# Substitutions in a minibinder against a U2A'/phosphoprotein 32 family protein

The target is a U2A'/phosphoprotein 32 family A C-terminal domain-containing protein from Protostomia.

Target sequence: MPCFSLTVYNTEGENENIGHKIDHMTKRQRVMVKLNEALVLARSRATGLENVRKFNCWGSDLTDIRIIRRMTNVQVLSLSVNKISTLSDVSYCKNLEELYIRKNDVRNLNEICYLKSLPKLRILWLADNPCAAEEQYRMTVLKHLPNLQKLDNVRK

Starting minibinder: MKKSEEEKLEELIEDLLQFFQEKKAINGSSEVTFSESDVNKISQYFFKATKNPYLSKTFRRLLKELEKHGISPEELEKRIKKKLKELLR

Predicted starting complex, target first:
Amino acid sequence: MPCFSLTVYNTEGENENIGHKIDHMTKRQRVMVKLNEALVLARSRATGLENVRKFNCWGSDLTDIRIIRRMTNVQVLSLSVNKISTLSDVSYCKNLEELYIRKNDVRNLNEICYLKSLPKLRILWLADNPCAAEEQYRMTVLKHLPNLQKLDNVRK
Amino acid sequence: MKKSEEEKLEELIEDLLQFFQEKKAINGSSEVTFSESDVNKISQYFFKATKNPYLSKTFRRLLKELEKHGISPEELEKRIKKKLKELLR
């Protein structure tokens, strides 16, 4: 749910059938890199996803991080320098304190609305995403995430 | 379409510096240490970006030298730039 008014149905005003076909063709040409459970457990040396507290997958060309929805106790996520385009999966990490997702592919600043449900989130790095080029980027983020202590390594 | 090699290297340097700042922020310490996993990921990233195994190996060695030392972002930047000048000669 977007927390401010920026609703985009589609760029061409087309119905679901046409948009679905275009998405399918574009997806076939795209390289998808999915984060899986085995990789998470190996890197974190954890016995289960619920036991992971800090996770680092920097610079791994990730596009799909849905598995983090099962990491309900993670406190620190380092996902900078990937190709992640949505913050929706991060909203499942209710104990998250620090999110480093610099230099990814998050295009719409409305994506920060997914982070509003994270009561412990105090540090966010979102710089070098397309959404960070928005006019009033810093003010908008701090307005909608008032509990942040640092944004892009600069204190509030 | 393809950026000049100089511009590409400058982007890679900036990415590396940001990685160090991110690592420092996560650790909450003025000293930055790197696991073998960190060194491997950075080396693989540079290789994928440049297709140059010599450059990748050189950065791997640099990161291993820095593994046990605390380094300010300014000193790290100087060392990276110095090493790049040596490699580009």

None of these binders was made or tested; all structures and binding effects are computed predictions.

## E11V + I42A

What happens with E11V in the binder's first helix and I42A in its second?

Prediction: The variant is a poorer predicted binder than the starting design, which remains the current lead. Binder Glu11 only grazes target Lys103, and binder Ile42 only grazes target Trp58. The substitutions remove a negative charge and some hydrophobic bulk, but no reliable pose emerges, and such faint contacts do little to explain the setback.

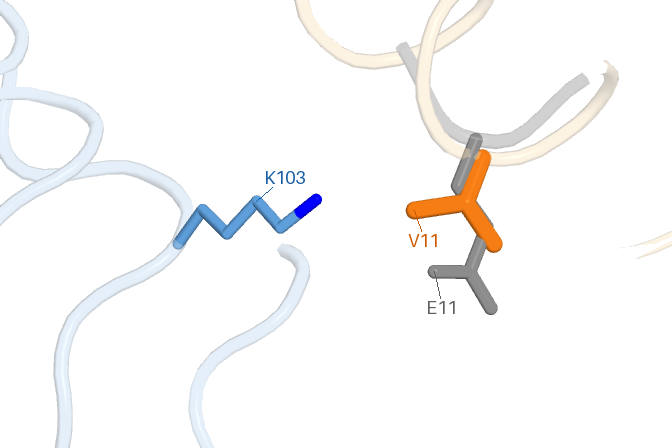
E11V near target Lys103, with the variant overlaid on the earlier pose; in close-ups, old side chains are gray, new ones orange and target residues blue. Each close-up shows one of several predicted models, with close polar atoms joined by dashes; the description keeps to bonds found in a majority of the models.

## F19I + E22Y

How does the binder fare with F19I + E22Y, both in helix 1?

Prediction: The calculation disfavors the pair, and it is dropped. In the current lead, Phe19 rests against target Trp58, while Glu22 hydrogen-bonds to target Ser78 and Ser80 and lies against Tyr100 and Trp125. Isoleucine lacks the aromatic face, and tyrosine replaces a carboxylate with a bulky ring. Either could be responsible, as the variant's placement is uncertain.

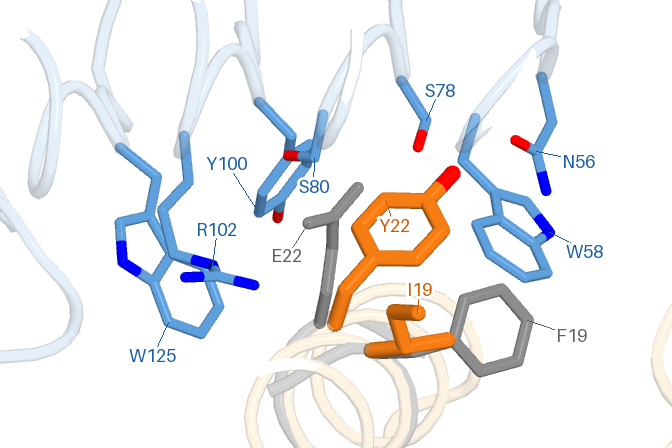
F19I + E22Y, with target Trp58, Ser78, Ser80, Tyr100 and Trp125.

## E22M + K41V + K48R

What comes of E22M in helix 1 with K41V + K48R in helix 2?

Prediction: This combination is expected to be a weaker binder, so the current lead stays. Methionine cannot reproduce binder Glu22's hydrogen bonds to the target serines. Valine removes binder Lys41's positive charge from beside target Arg43, and arginine keeps the charge that binder Lys48 pairs with target Asp61. Losing Glu22 is a plausible cause, but the effects are entangled and there is no dependable pose.

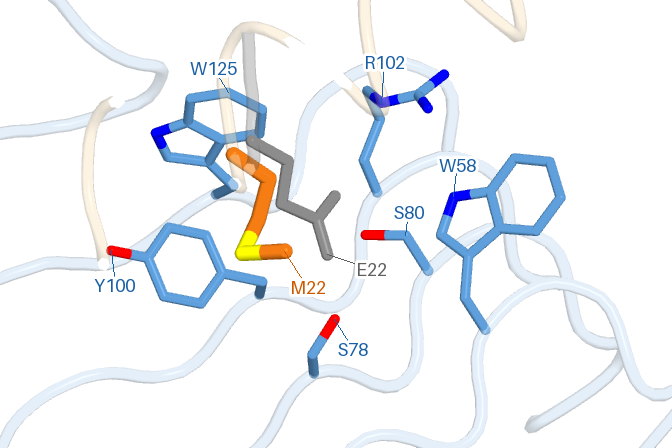
E22M overlaid on the earlier pose, among target Ser78, Ser80, Tyr100 and Trp125.

## Q18G + K41M

What is the effect of Q18G in helix 1 together with K41M in helix 2?

Prediction: The variant is predicted to bind better and becomes the current lead. Binder Lys41 holds a positive charge near target Arg43, whereas neutral, flexible Met41 nestles against Arg43, Cys57 and Trp58. Binder Gln18 leans on target Arg102, but Gly18 only brushes Arg102 and Trp125. Trading repulsion for packing is the likelier benefit, although neither substitution is tried alone.

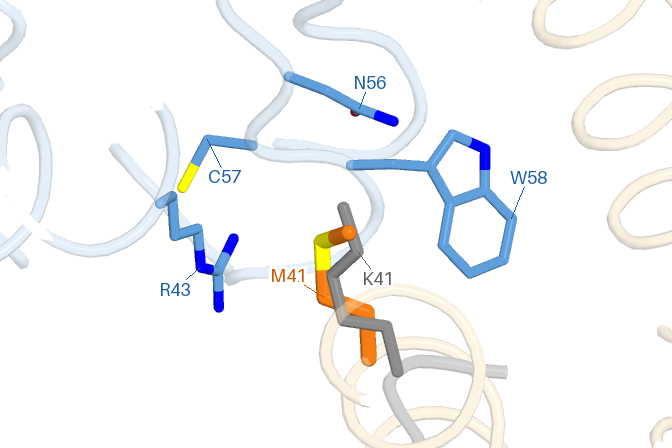
K41M beside target Arg43, Asn56, Cys57 and Trp58.

## D15K + F19Y

How does helix 1 respond to D15K + F19Y?

Prediction: A poorer predicted binder results, and neither substitution is kept. Binder Asp15 forms salt bridges with target Arg102 and Lys103, so lysine would bring like charges together. Tyrosine adds a polar hydroxyl to the ring of binder Phe19, which sits against target Trp58. Repulsion is a reasonable suspect, though no trustworthy pose is available to support it.

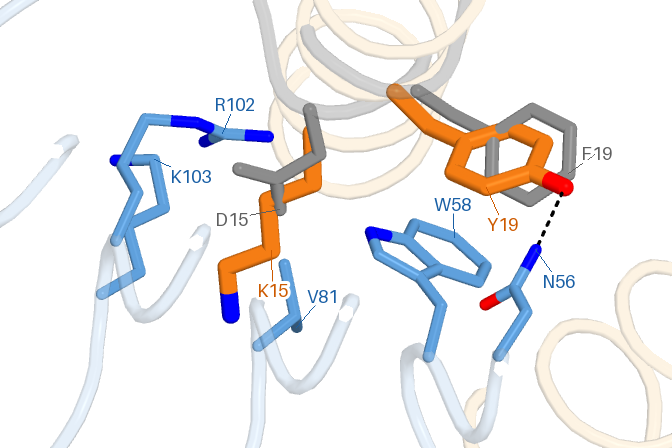
D15K + F19Y, with target Trp58, Val81, Arg102 and Lys103.

## G18F + E22G

What follows from G18F + E22G, a turn apart on helix 1?

Prediction: The pair is strongly disfavored by the calculation and is discarded. Phenylalanine adds a large ring where binder Gly18 skims target Arg102 and Trp125. Glycine removes binder Glu22's side chain, with its hydrogen bonds and aromatic packing, and may loosen the helix. The binding mode is unresolved, but losing Glu22 is a feature shared with the E22Y and E22M variants.

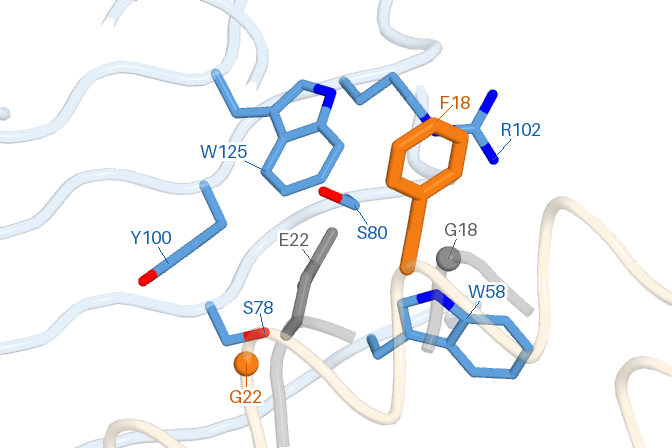
G18F + E22G, with target Ser78, Ser80, Tyr100, Arg102 and Trp125.

## S37D

What does S37D do in helix 2?

Prediction: It makes for a better predicted binder and is carried forward. Binder Ser37 hardly reaches target Arg43. Asp37 settles against that arginine and forms a salt bridge with Arg45 in a target loop. A negative charge appears to suit this basic patch, and here the gain belongs to a single substitution.

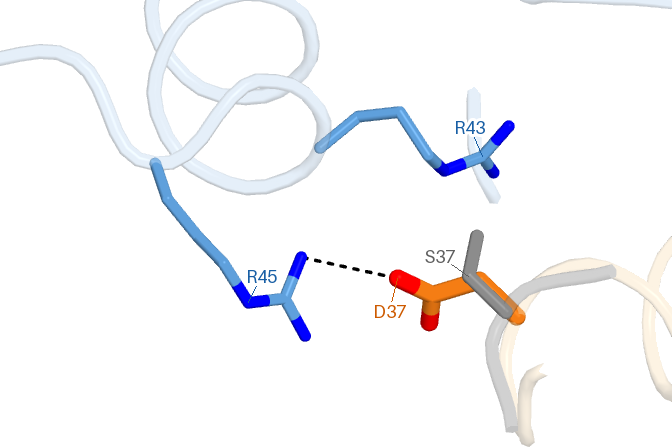
S37D near target Arg43 and Arg45.

## Y45Q

How does Y45Q in helix 2 compare with the current lead?

Prediction: It is predicted to bind worse, so Tyr45 stays. The binder's tyrosine lies against target Trp58 and Val81. Glutamine still meets Trp58 and adds a backbone hydrogen bond to target Gly59, but it loses Val81, and binder Glu22 loses contact with target Trp125. The new hydrogen bond apparently cannot make up for the ring's broad packing surface.

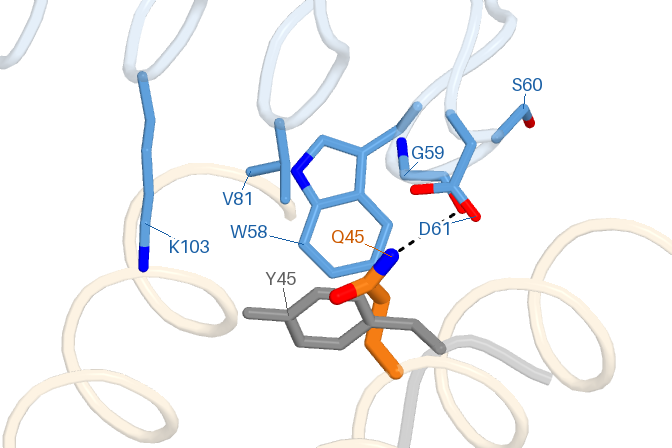
Y45Q, with target Trp58, Gly59 and Val81.

## A25E

What is the result of A25E in helix 1?

Prediction: The calculation favors it, and it joins the current lead. Binder Ala25 contacts only target Tyr100. The longer Glu25 keeps that contact, reaches Ile123 and forms a salt bridge with Lys150, while binder Tyr45 gains contact with target Gly59. These additions seem to outweigh the loss of binder Asp15's salt bridge to target Arg102 and binder Glu22's hydrogen bond to target Ser78.

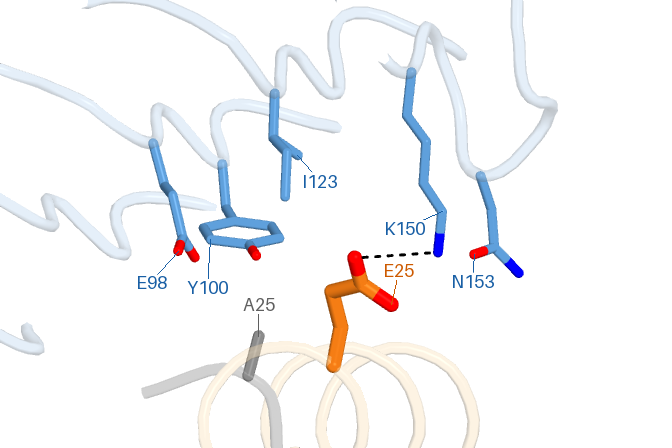
A25E among target Tyr100, Ile123 and Lys150.

## Q21L + D37E

What about Q21L in helix 1 combined with D37E in helix 2?

Prediction: Expected binding is essentially unchanged, and the pair is not adopted. Binder Leu21 rests on target Trp125 just as Gln21 does. Binder Glu37 forms its salt bridge with target Arg43, whereas Asp37 pairs with Arg45. This looks like an even exchange, with either acid finding an arginine.

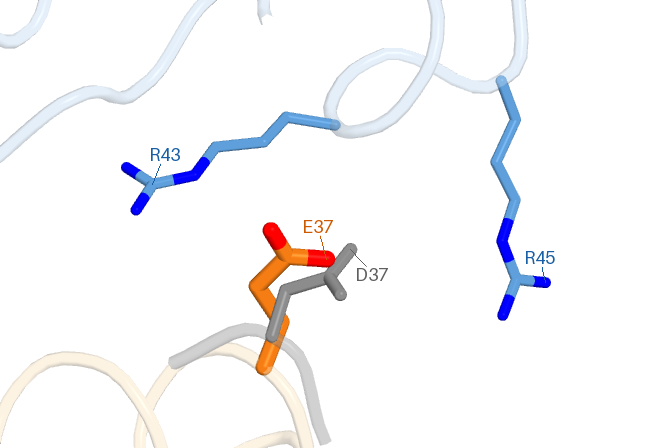
D37E beside target Arg43 and Arg45.

## I42L

How does the calculation judge I42L in helix 2?

Prediction: It shows no clear preference, so Ile42 remains. The binder's isoleucine sits at the fringe of target Trp58, and leucine, the same size but branched farther out, meets the ring more fully. That closer contact brings no evident gain.

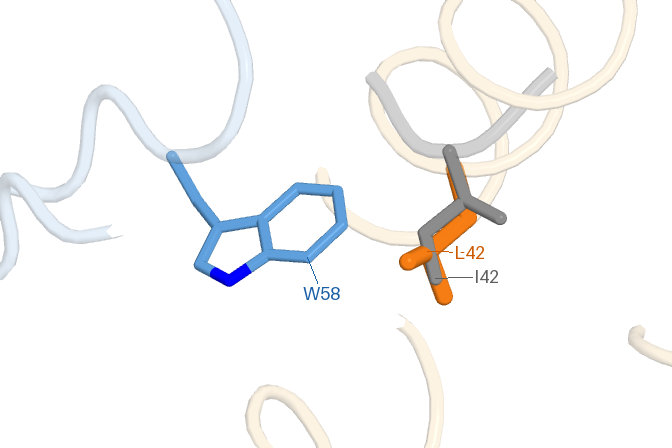
I42L next to target Trp58.

## E14Y + K48R

Where does E14Y in helix 1 with K48R in helix 2 leave the binder?

Prediction: The variant is expected to be a stronger binder and takes over as the current lead. Binder Arg48 keeps the lysine's salt bridge with target Asp61 and adds a hydrogen bond to the Gly59 backbone, as its broad guanidinium group allows. Binder Glu14 grazes target Arg102, and Tyr14 lightly meets both Arg102 and Asp128. Either substitution may contribute, and the result suggests that K48R was not the problem in its earlier combination.

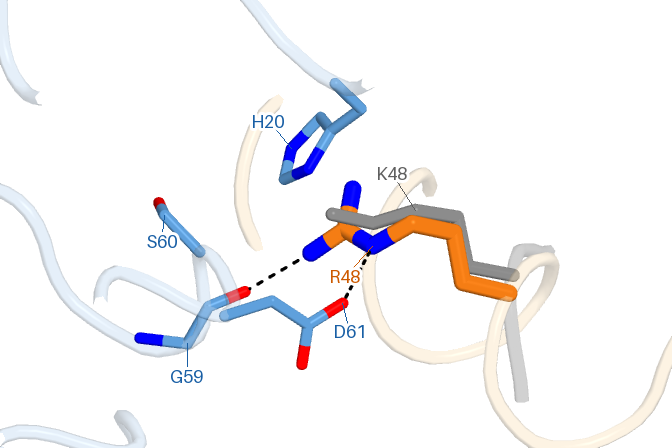
K48R at the target loop containing Gly59, Ser60 and Asp61.

## E11Y + Y45E

What happens when E11Y in helix 1 accompanies Y45E in helix 2?

Prediction: The design is predicted to bind far worse and is set aside. In the current lead, Glu11 forms a salt bridge with target Lys103, which tyrosine cannot do. Binder Tyr45 covers target Trp58, Gly59 and Val81, a largely nonpolar surface ill suited to glutamate. Without a reliable pose the cause is uncertain, though Y45Q also points to the ring's value.

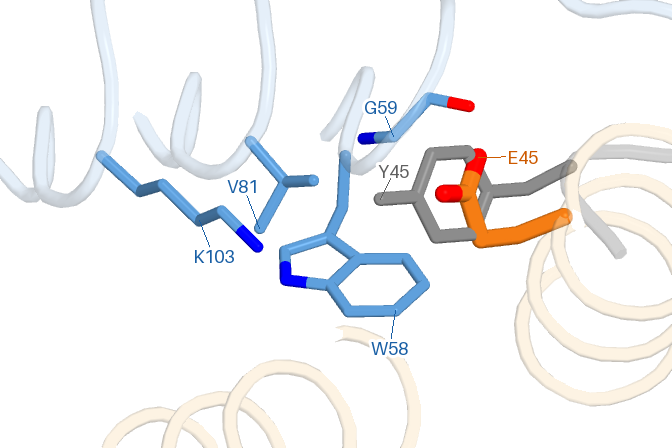
Y45E, with target Trp58, Gly59, Val81 and Lys103.

## D15N + S35D + T58K

What is the outcome of D15N in helix 1, S35D in a loop and T58K in helix 3?

Prediction: Together they are favored by the calculation, and all are carried forward. In the preceding design, binder Asp15 has salt bridges to target Arg102 and Lys103, a backbone hydrogen bond with Arg102, and packing against Trp58, Val81 and Lys103. Neutral Asn15 retains only the Val81 and Lys103 packing. Binder positions 35 and 58 make no persistent target contact before or after. The contacts do not explain this gain.

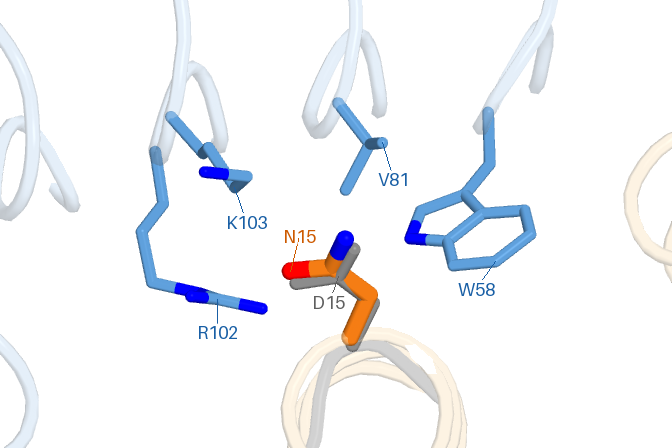
D15N, with target Trp58, Val81, Arg102 and Lys103.

## R48L

How does the design fare with R48L in helix 2?

Prediction: It becomes a much poorer predicted binder, so Arg48 is retained. The binder's arginine pairs with target Asp61 and hydrogen-bonds to the Gly59 backbone. Leucine can do neither and only brushes Asp61. With nothing else changed, these polar interactions are probably an important anchor.

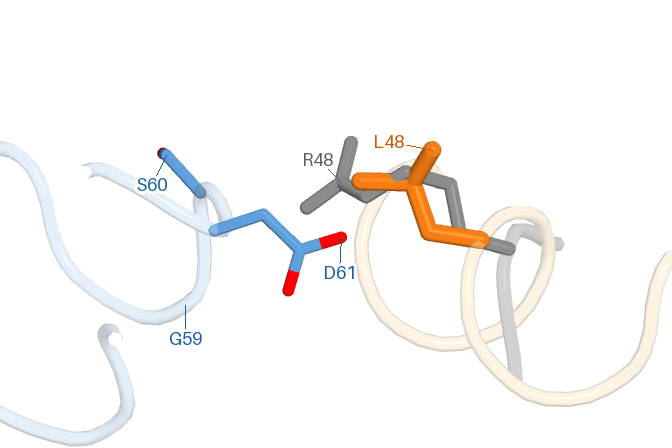
R48L near target Gly59, Ser60 and Asp61.

## K64Q + K81R

What do K64Q in helix 3 and K81R in helix 4 change?

Prediction: The variant is expected to bind about as well as the current lead, which stays in place. Neither binder position has a lasting target contact with either side chain, which is consistent with the neutral result.

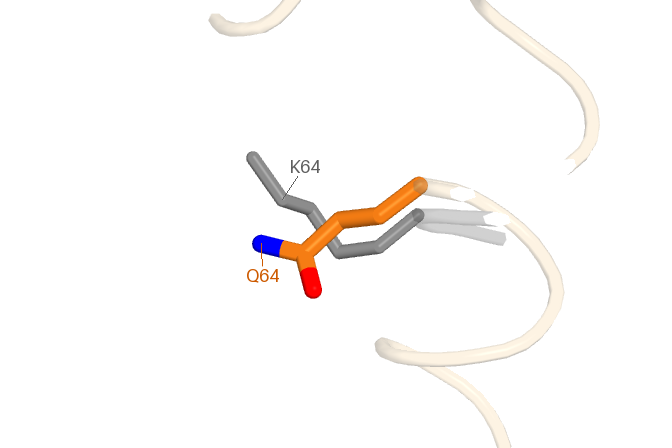
K64Q, with no target residue close enough to be drawn.

## The final design

The best design overall is the one from the D15N + S35D + T58K trial. It carries E14Y + D15N + Q18G + A25E + S35D + S37D + K41M + K48R + T58K, has a confidently modelled interface, and is predicted to bind far better than the starting design.

Final sequence: MKKSEEEKLEELIYNLLGFFQEKKEINGSSEVTFDEDDVNMISQYFFRATKNPYLSKKFRRLLKELEKHGISPEELEKRIKKKLKELLR

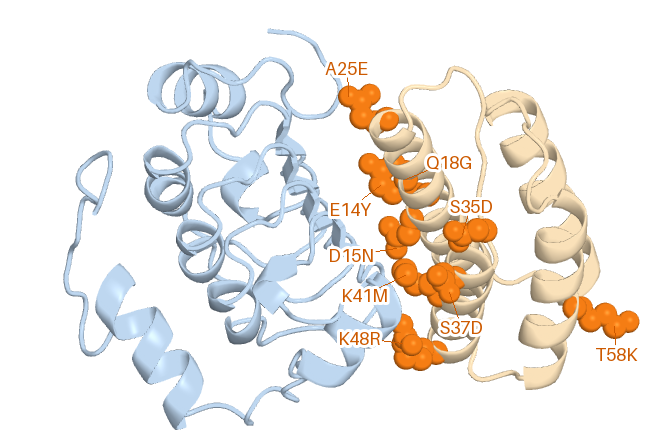
The final complex, with the target pale blue, the binder pale orange and side chains that differ from the start as orange spheres.

## What does this target want from a binder?

The predictions favor nonpolar packing around target Trp58, supplied by binder Phe19, Met41 and Tyr45, with Tyr45 also covering Gly59 and Val81. Along helix 1, Glu22 hydrogen-bonds to target Ser80 and lies against Tyr100 and Trp125. Binder Gln21 adds packing on target Trp125, and binder Ile26 on target Val76 and Tyr100.

They also favor complementary charges. Single substitutions support an acid at binder position 25 for target Lys150, an acid at 37 for target Arg43 or Arg45, and arginine at 48 for target Asp61 and the Gly59 backbone. In the final model, binder Glu11 pairs with target Lys103, and binder Tyr14 hydrogen-bonds to target Asp128. Position 15 need not be acidic, since asparagine is accommodated.

The calculations argue most directly against leucine at binder position 48 and against exchanging the Tyr45 ring for a polar side chain. Replacing Glu11, Phe19 or Glu22, or placing lysine at 15 or 41 near the target's basic residues, also looks unfavorable, though that evidence comes only from combined substitutions.